# Tuning a minibinder against ribosomal protein L7/L12

Target, ribosomal protein L7/L12 from Streptomycetaceae (possibly a single domain): MPEYVELVCDEMPLSVVVLDPGPRAVEVTKVLRRLTGLSLWHSKTLISSVPATVLEDLPEDAAATAATALREAGALVEVRRQPMSPAQS

Starting binder, 91 residues: PETLEELLEEMAELIEEAVEELEEEEGEEAERAERLLEFIFEHFGADPHAMIRAMRRVIEAIERSGRLSPRMRRIIRRMRDVIELLERLLQ

The two are predicted to dock like this:
Amino acid sequence: MPEYVELVCDEMPLSVVVLDPGPRAVEVTKVLRRLTGLSLWHSKTLISSVPATVLEDLPEDAAATAATALREAGALVEVRRQPMSPAQS
Amino acid sequence: PETLEELLEEMAELIEEAVEELEEEEGEEAERAERLLEFIFEHFGADPHAMIRAMRRVIEAIERSGRLSPRMRRIIRRMRDVIELLERLLQ
């Protein structure tokens, strides 16, 4: 195995967090369904309990693109560096 | 057989379709109905009896507007059917 497989760790994984779906929850949910592949109901349930992490393990440009789409739909969105994944949370 | 989850998914889809129809209409009543549907969509499931009552009031307001497309009439009819099924499951 190449010794440089771990060089990809230079790219910190990012998550996208919805803080508030805003006044157009249907539009935000349609965007979420497109981004996550979940059903409309399940995508809607993601934003029923904000703050909600809706996407994980993204490179920076993918996280920015997703955040832009959600913000254009009217949501308040934050892109966060993913924390260490403890066995709890 | 229709489960609670299947009925909730259908209601979400019906609300989405209704919002799309109302977005094509002009007027303060259409905008208000759209905003009420958005609110119901966001909160449906948390207090389902209150949301069902709110949904019935929005349906009546849309019907009283007197400008129902054939598609909107079908949406509303199915919404009422889904509401009745949800009430039976939620008792």

The site spans two helical stretches of the target, one bearing A25, V26, T29 and K30, the other L40, W41, H42 and K44. The binder meets them mainly with its helices 1 and 2. All structures and outcomes here come from computation, and none has been measured.

Each design modifies the running best, initially the starting binder, and is compared with it. Replacements are always in the binder.

## F to A at position 44

Binder F44, in a loop, only grazes target W41 and K44. Is binding lost with this replacement?

Prediction: Yes, binding declines, and the design is dropped. No reliable pose emerges. The ring may matter more than its light contacts suggest, perhaps by supporting the loop.

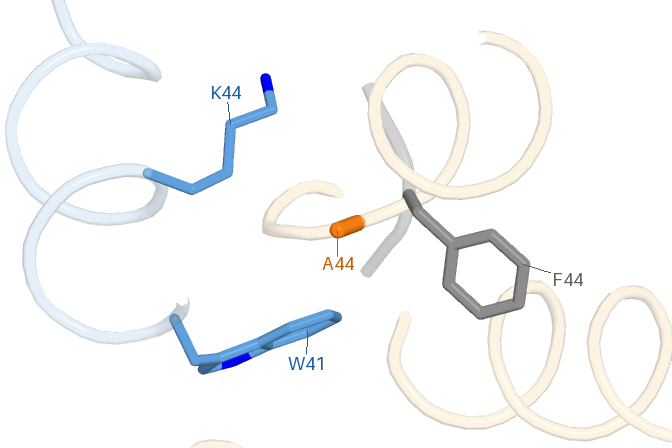
F to A at position 44 beside target W41 and K44, with the old side chain gray, the new one orange and target residues blue. Each close-up shows one of several predicted models, with close polar atoms joined by dashes; a bond that most other predictions lack is treated as absent in the text.

## E to D at position 9

Binder E9, in helix 1, lies against target S39, L40 and W41, hydrogen bonding to S39 and the backbone of the other two. Should this replacement be avoided?

Prediction: Yes, binding drops, so E9 stays. The binder's placement becomes uncertain. D keeps the charge but is one carbon shorter, and probably cannot reach the same partners.

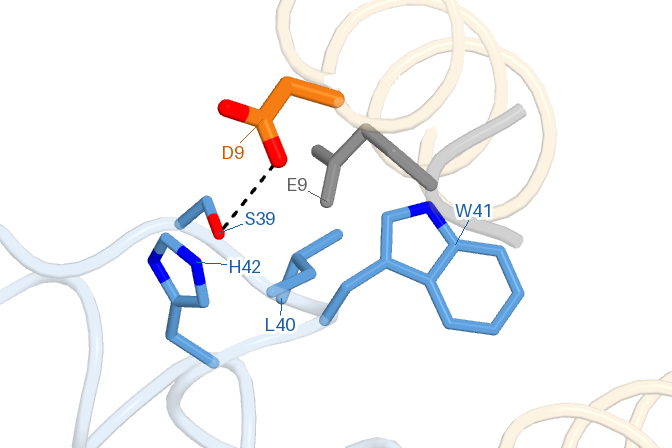
E to D at position 9, with target S39, L40, W41 and H42.

## F to I at position 41

Binder F41, in helix 2, rests against target A25, V26, T29 and K44. Does the variant bind more tightly than the running best?

Prediction: No, less tightly, and F41 stays. The model finds no dependable arrangement. Branched I is hydrophobic too, but likely cannot fill the space as the flat ring does.

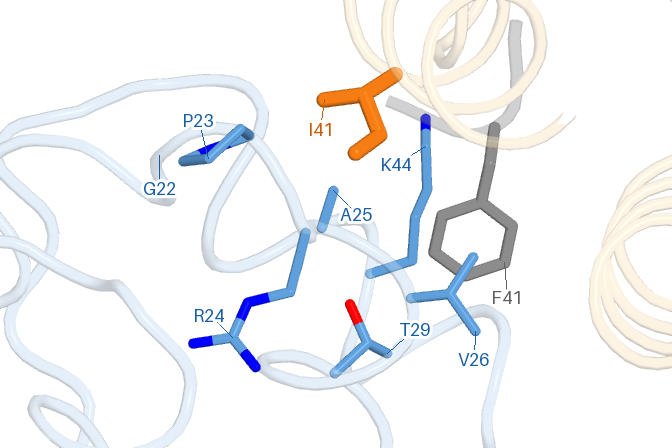
F to I at position 41, laid onto the earlier design's pose, near target A25, V26, T29 and K44.

## I to V at position 76

Binder I76, in helix 4, has no lasting contact with the target. Could this replacement give a tighter hold?

Prediction: Yes, a tighter hold, making this the running best. V76 is also out of contact, so the interface offers no explanation. A change in the binder's internal packing is possible.

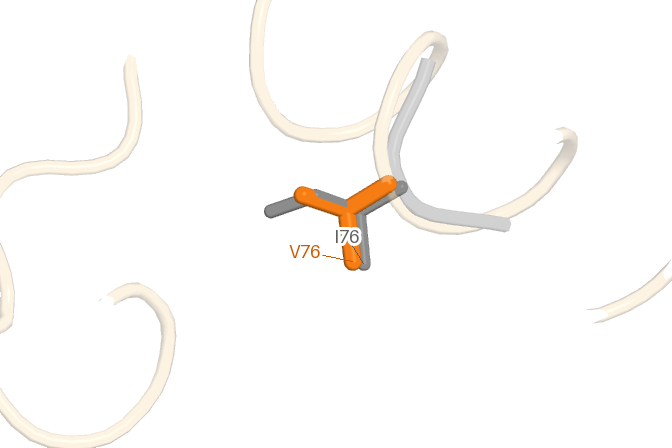
I to V at position 76, with no target residue close enough to draw.

## E to N at position 38, F to A at position 39

In helix 2, binder E38 touches target R24 and V26 and hydrogen bonds to the backbone of A25 and V26. Binder F39 makes no regular contact. Evaluate the pair: better binder, worse binder, or equivalent?

Prediction: Better binder, and both replacements carry forward. N38 keeps those interactions and adds target P23, while A39 stays clear. Binder E9 loses target S39, binder A12 loses target L40, and binder E23 nears the like-charged target E27. A neutral amide may suit this helix tip, though either replacement could be responsible.

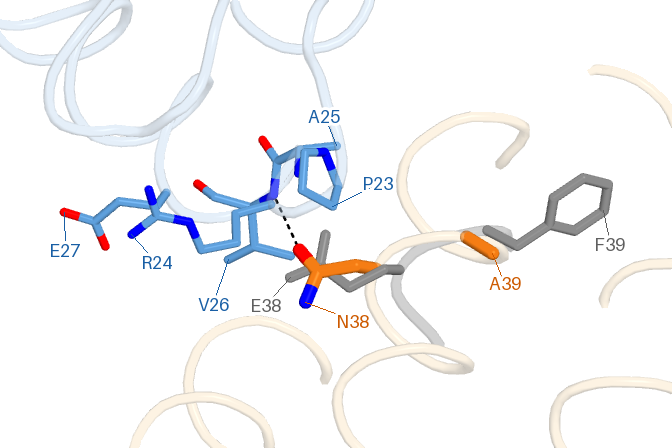
E to N at position 38 and F to A at position 39, with target P23 through E27.

## L to Q at position 8, F to L at position 41

Binder L8, in helix 1, leans on target W41. Binder F41 now touches target L40 as well as A25, V26, T29 and K44. True or false: these replacements weaken binding.

Prediction: True, it becomes much weaker, and the pair is discarded. No convincing complex forms. Losing the ring at 41 is a plausible cause, as with I, but the two effects are not separated.

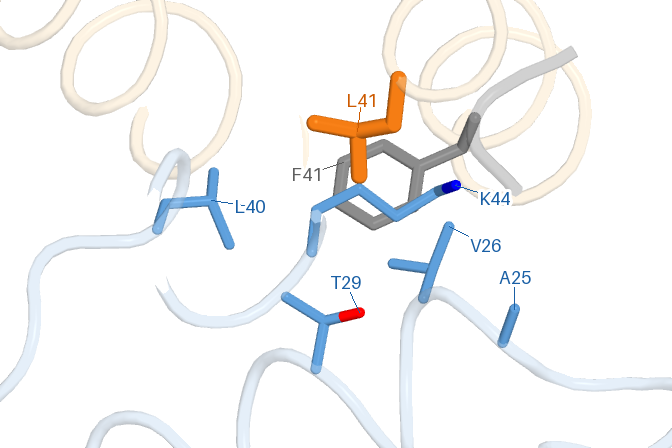
F to L at position 41, with target A25, V26, T29, L40 and K44.

## F to Y at position 41, G to L at position 45

Binder F41 has those same partners, and binder G45, in the loop, brushes target W41. Is binding lost with these replacements?

Prediction: Yes, binding declines sharply, so neither is kept. Y41 retains all but target L40 and adds a backbone hydrogen bond with target K44, while L45 meets target W41. Despite some new contacts elsewhere, binder E16 loses its salt bridge to target K30, and binder E5 its hydrogen bond to target H42. The added bulk may shift helix 1.

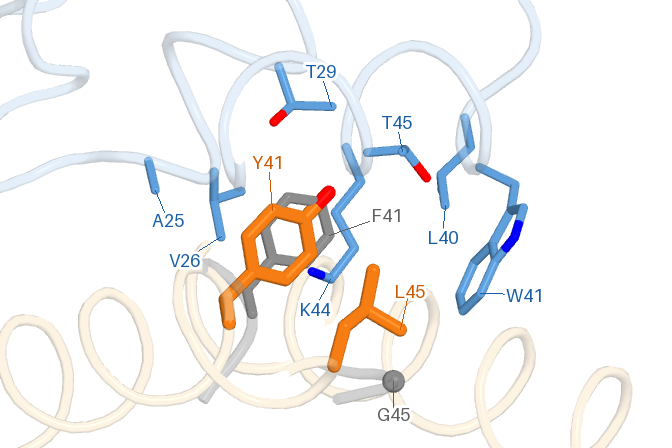
F to Y at position 41 and G to L at position 45, near target A25, V26, T29, W41 and K44.

## L to Q at position 8, M to F at position 11, M to L at position 51

Binder L8 contacts target W41, whereas binder M11 (helix 1) and M51 (helix 3) have no steady target partner. Should these replacements be avoided?

Prediction: No, they boost binding, and this becomes the running best. Q8 both lies against target W41 and hydrogen bonds to it; F11 and L51 remain off the interface. Binder E9 regains target S39 and binder A12 regains target L40, though binder E5 loses target H42. The amide may help, but credit belongs to the set. The earlier loss with Q8 now points more toward L41.

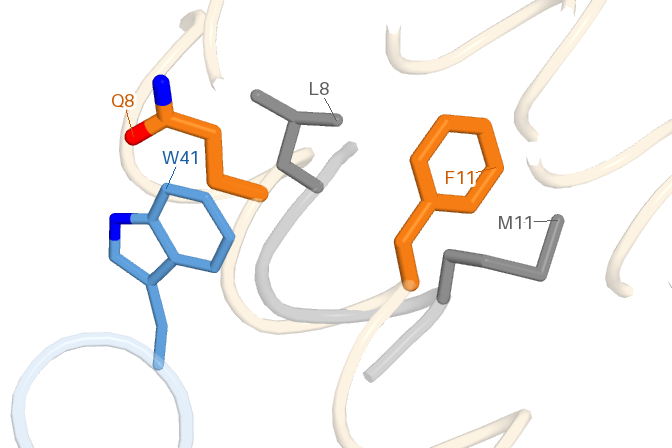
L to Q at position 8 and M to F at position 11, with target W41.

## E to Q at position 16, F to K at position 41

Binder E16, in helix 1, touches target V26 and L40 and forms a salt bridge with K30. Binder F41 covers target A25, V26, T29 and K44. Does the variant bind more tightly than the running best?

Prediction: No, far less tightly, and it is set aside. Its position on the target is unresolved. Q cannot form the salt bridge, and K brings positive charge to a largely nonpolar patch beside target K44; either could hurt.

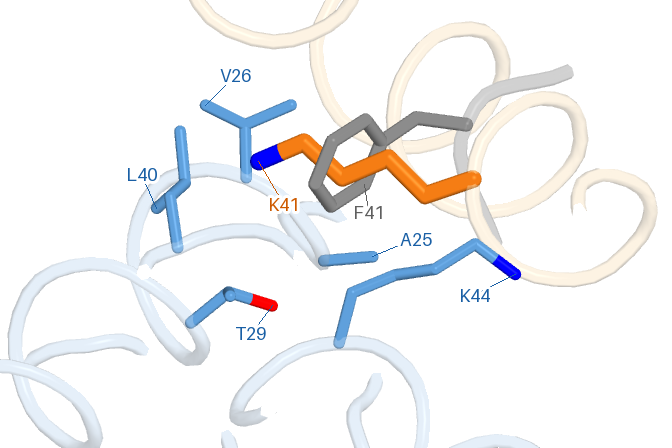
F to K at position 41, laid onto the earlier design's pose, with target A25, V26, T29, L40 and K44.

## E to F at position 9, F to D at position 44

Binder E9 hydrogen bonds to target S39 and touches W41. Binder F44 now sits against target W41 and K44, with a backbone hydrogen bond to the latter. Could these replacements give a tighter hold?

Prediction: No, a much looser hold, so both are dropped. No trustworthy pose appears. The pair removes a hydrogen bond acceptor and a packing ring, probably mismatching both spots.

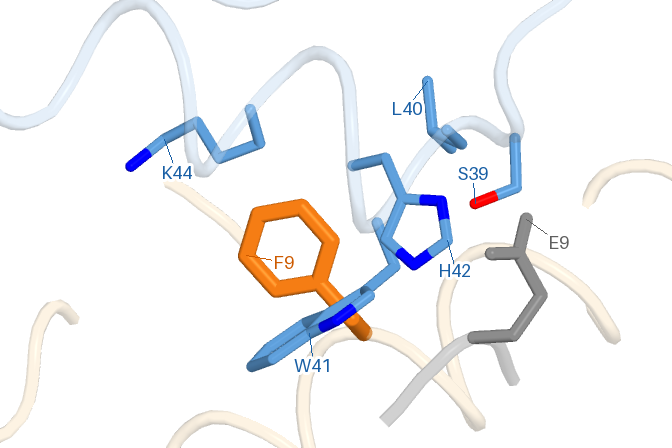
E to F at position 9, near target S39, L40, W41 and H42.

## A to W at position 12, E to Y at position 20

In helix 1, binder A12 nestles against target L40 and W41, and binder E20 forms a salt bridge with target K30. Evaluate the pair: better binder, worse binder, or equivalent?

Prediction: Much worse binder, and the running best stands. The model cannot settle on a placement. W may be too large for this gap, and Y gives up the charge pairing.

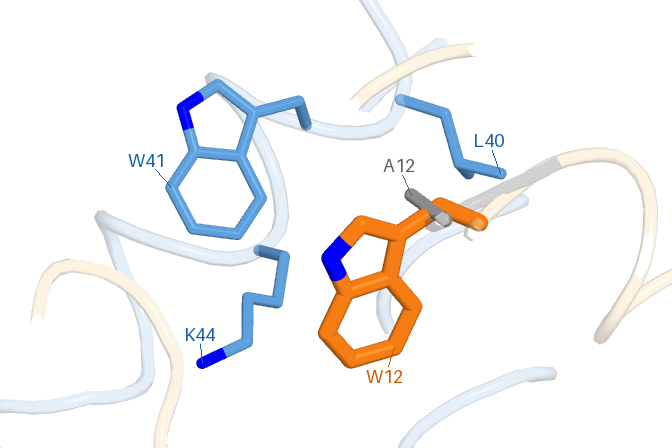
A to W at position 12, laid onto the earlier design's pose, with target L40, W41 and K44.

## Q to M at position 8, R to E at position 32

Binder Q8 touches and hydrogen bonds to target W41. Binder R32, in helix 2, has no persistent target contact. True or false: these replacements weaken binding.

Prediction: True, it becomes far weaker, and neither is retained. M8 still touches target W41 but without the hydrogen bond, and E32 makes no contact. Binder A46 loses target W41, while binder E5 regains target H42. The missing bond at 8 may contribute, as may the charge reversal at 32.

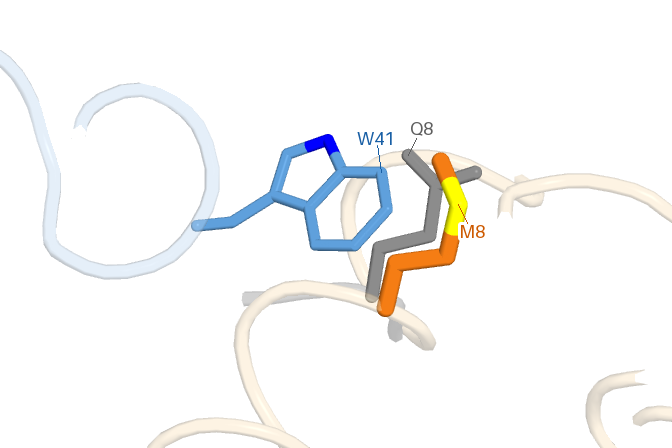
Q to M at position 8, with target W41.

## F to W at position 44

Binder F44 contacts target W41 and K44. Is binding lost with this replacement?

Prediction: Yes, binding declines, so F44 stays. W44 keeps target W41 and the backbone hydrogen bond with K44, but no longer packs against K44. Binder A46 loses target W41, although binder E5 recovers target H42. Since A also fares worse, the position seems to favor a ring the size of F.

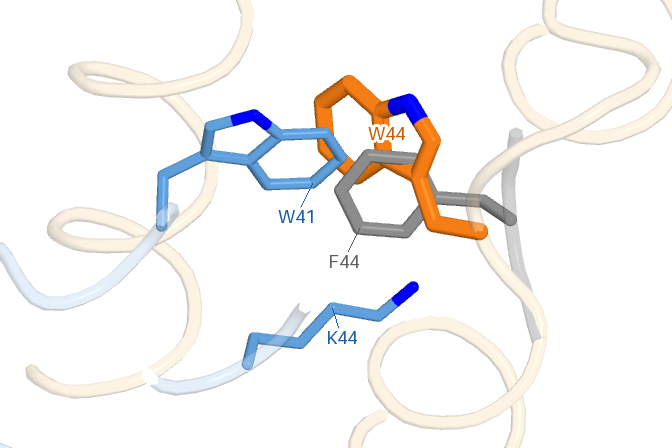
F to W at position 44, with target W41 and K44.

## E to Q at position 13, A to P at position 46

Binder E13, in helix 1, skims target L40, and binder A46, in the loop, rests on target W41. Should these replacements be avoided?

Prediction: No, they boost binding, giving a new running best. Q13 and P46 keep the same partners. Binder E16 adds a salt bridge to target R33 and binder E9 gains target L40, while binder A12 loses target W41. P may stiffen the loop against the tryptophan, but its contribution is not isolated.

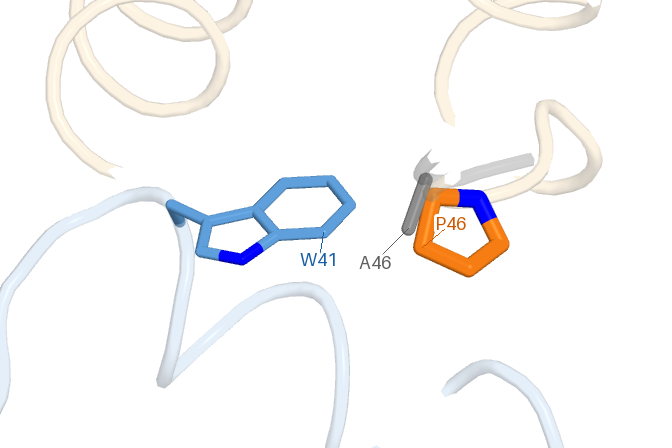
A to P at position 46, with target W41.

## Q to E at position 8, E to K at position 16

Binder Q8 hydrogen bonds to target W41, and binder E16 pairs with target K30 and R33 while touching V26 and L40. Does the variant bind more tightly than the running best?

Prediction: No, far less tightly, and it is discarded. No credible pose remains. K16 would face two positive charges, making repulsion likely, though the new charge at 8 could also matter.

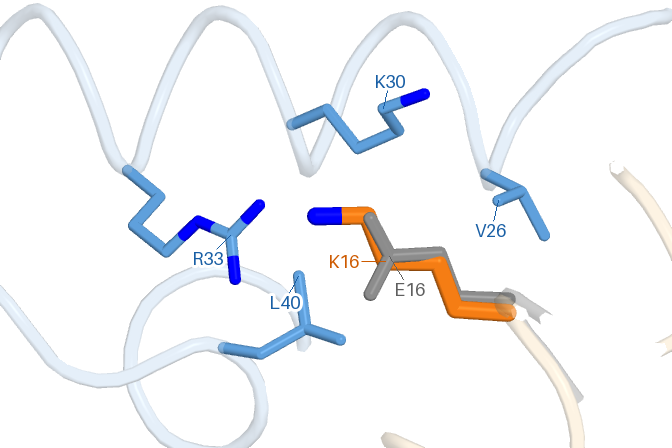
E to K at position 16, laid onto the earlier design's pose, with target V26, K30, R33 and L40.

## E to V at position 5, Q to L at position 8, P to G at position 46

Binder E5, in helix 1, hydrogen bonds to target H42. Binder Q8 and P46 both touch target W41, Q8 with a hydrogen bond. Could these replacements give a tighter hold?

Prediction: No, a much looser hold, so none is kept. The docking becomes uncertain. Two hydrogen-bonding side chains disappear and G may loosen the loop, but their shares are unknown.

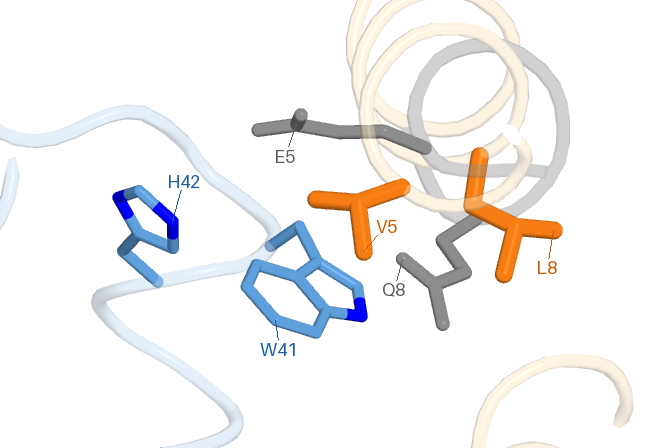
Q to L at position 8 and E to V at position 5, with target W41 and H42.

## E to M at position 5, V to L at position 19, F to N at position 44

Binder E5 bonds to target H42, binder V19 in helix 1 grazes target V26, and binder F44 lies against target W41 and K44. Evaluate the set: better binder, worse binder, or equivalent?

Prediction: Much worse binder, and the set is dropped. The model gives no firm pose. Losing F44 fits the earlier declines at that position, although the other replacements may contribute.

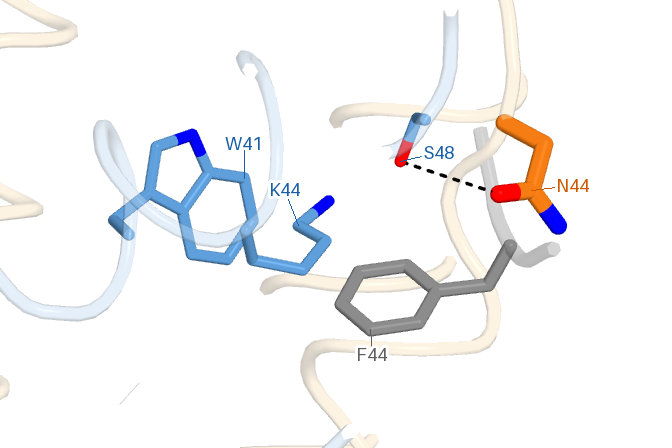
F to N at position 44, with target W41, K44 and S48.

## Q to E at position 13, F to H at position 41, E to L at position 42

Binder Q13 lightly touches target L40, and binder F41 covers target A25, V26, T29 and K44. Binder E42, in helix 2, contacts target P21 and A25 near the like-charged D20. True or false: these replacements weaken binding.

Prediction: True, it becomes far weaker, and the running best is unchanged. E13 loses contact, H41 only brushes target K44, and L42 meets target W41 instead. Binder Q8 loses its hydrogen bond to target W41, and binder E16 its salt bridge to target R33. The binder appears to shift, perhaps because the smaller, more polar H cannot anchor helix 2.

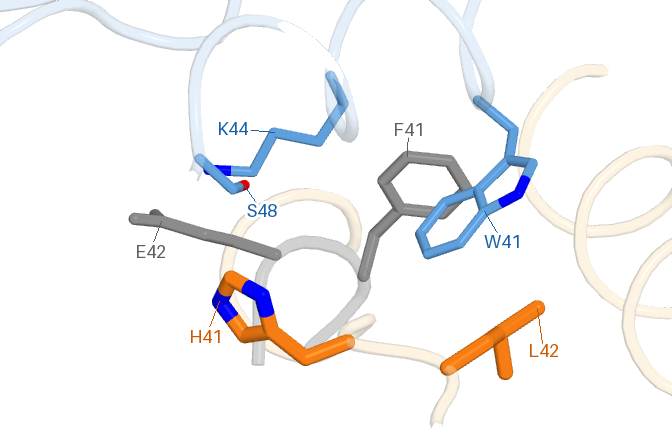
E to L at position 42 and F to H at position 41, with the old binder laid onto the new pose, near target W41, K44 and S48.

## The overall best design

The best design is the one that introduces Q13 and P46, and it also carries Q8, F11, N38, A39, L51 and V76. It is predicted to bind far better than the starting binder, with a confidently modelled interface.

Final sequence: PETLEELQEEFAQLIEEAVEELEEEEGEEAERAERLLNAIFEHFGPDPHALIRAMRRVIEAIERSGRLSPRMRRIVRRMRDVIELLERLLQ

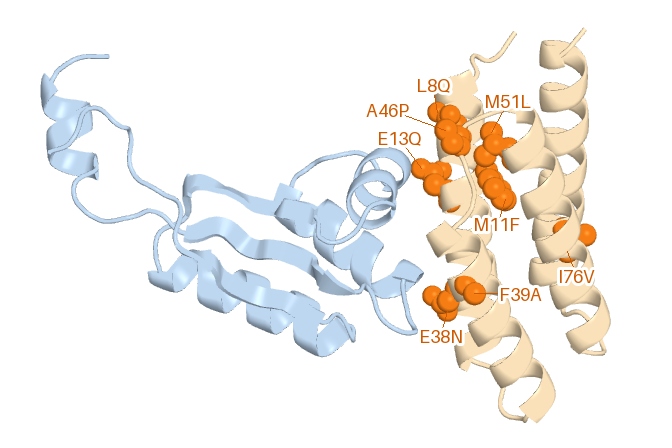
The whole final complex, with the target pale blue, the binder pale orange and side chains that differ from the start as orange spheres.

## What this target wants

The predictions favor F at binder position 41, over target A25, V26, T29 and K44, and F at 44, against target W41 and K44. Every design that replaces either fares worse, even with another aromatic ring.

Along helix 1, they favor a full-length E at 9 for target S39 and the backbone of L40 and W41, and acids at 16 and 20 facing target K30, with E16 also reaching R33. The best design keeps a small A12 against target L40 and E5 bonded to target H42. It flanks target W41 with Q8 and P46, and offers N38 to the backbone of target A25 and V26. Apart from E9, these preferences rest on combined replacements and are less certain.

The predictions argue against shortening E9, adding bulk at 12 or 45, and removing or reversing the negative charges facing target K30 and R33. Positions away from the interface also deserve attention, since V76 alone improves predicted binding without any steady contact with the target.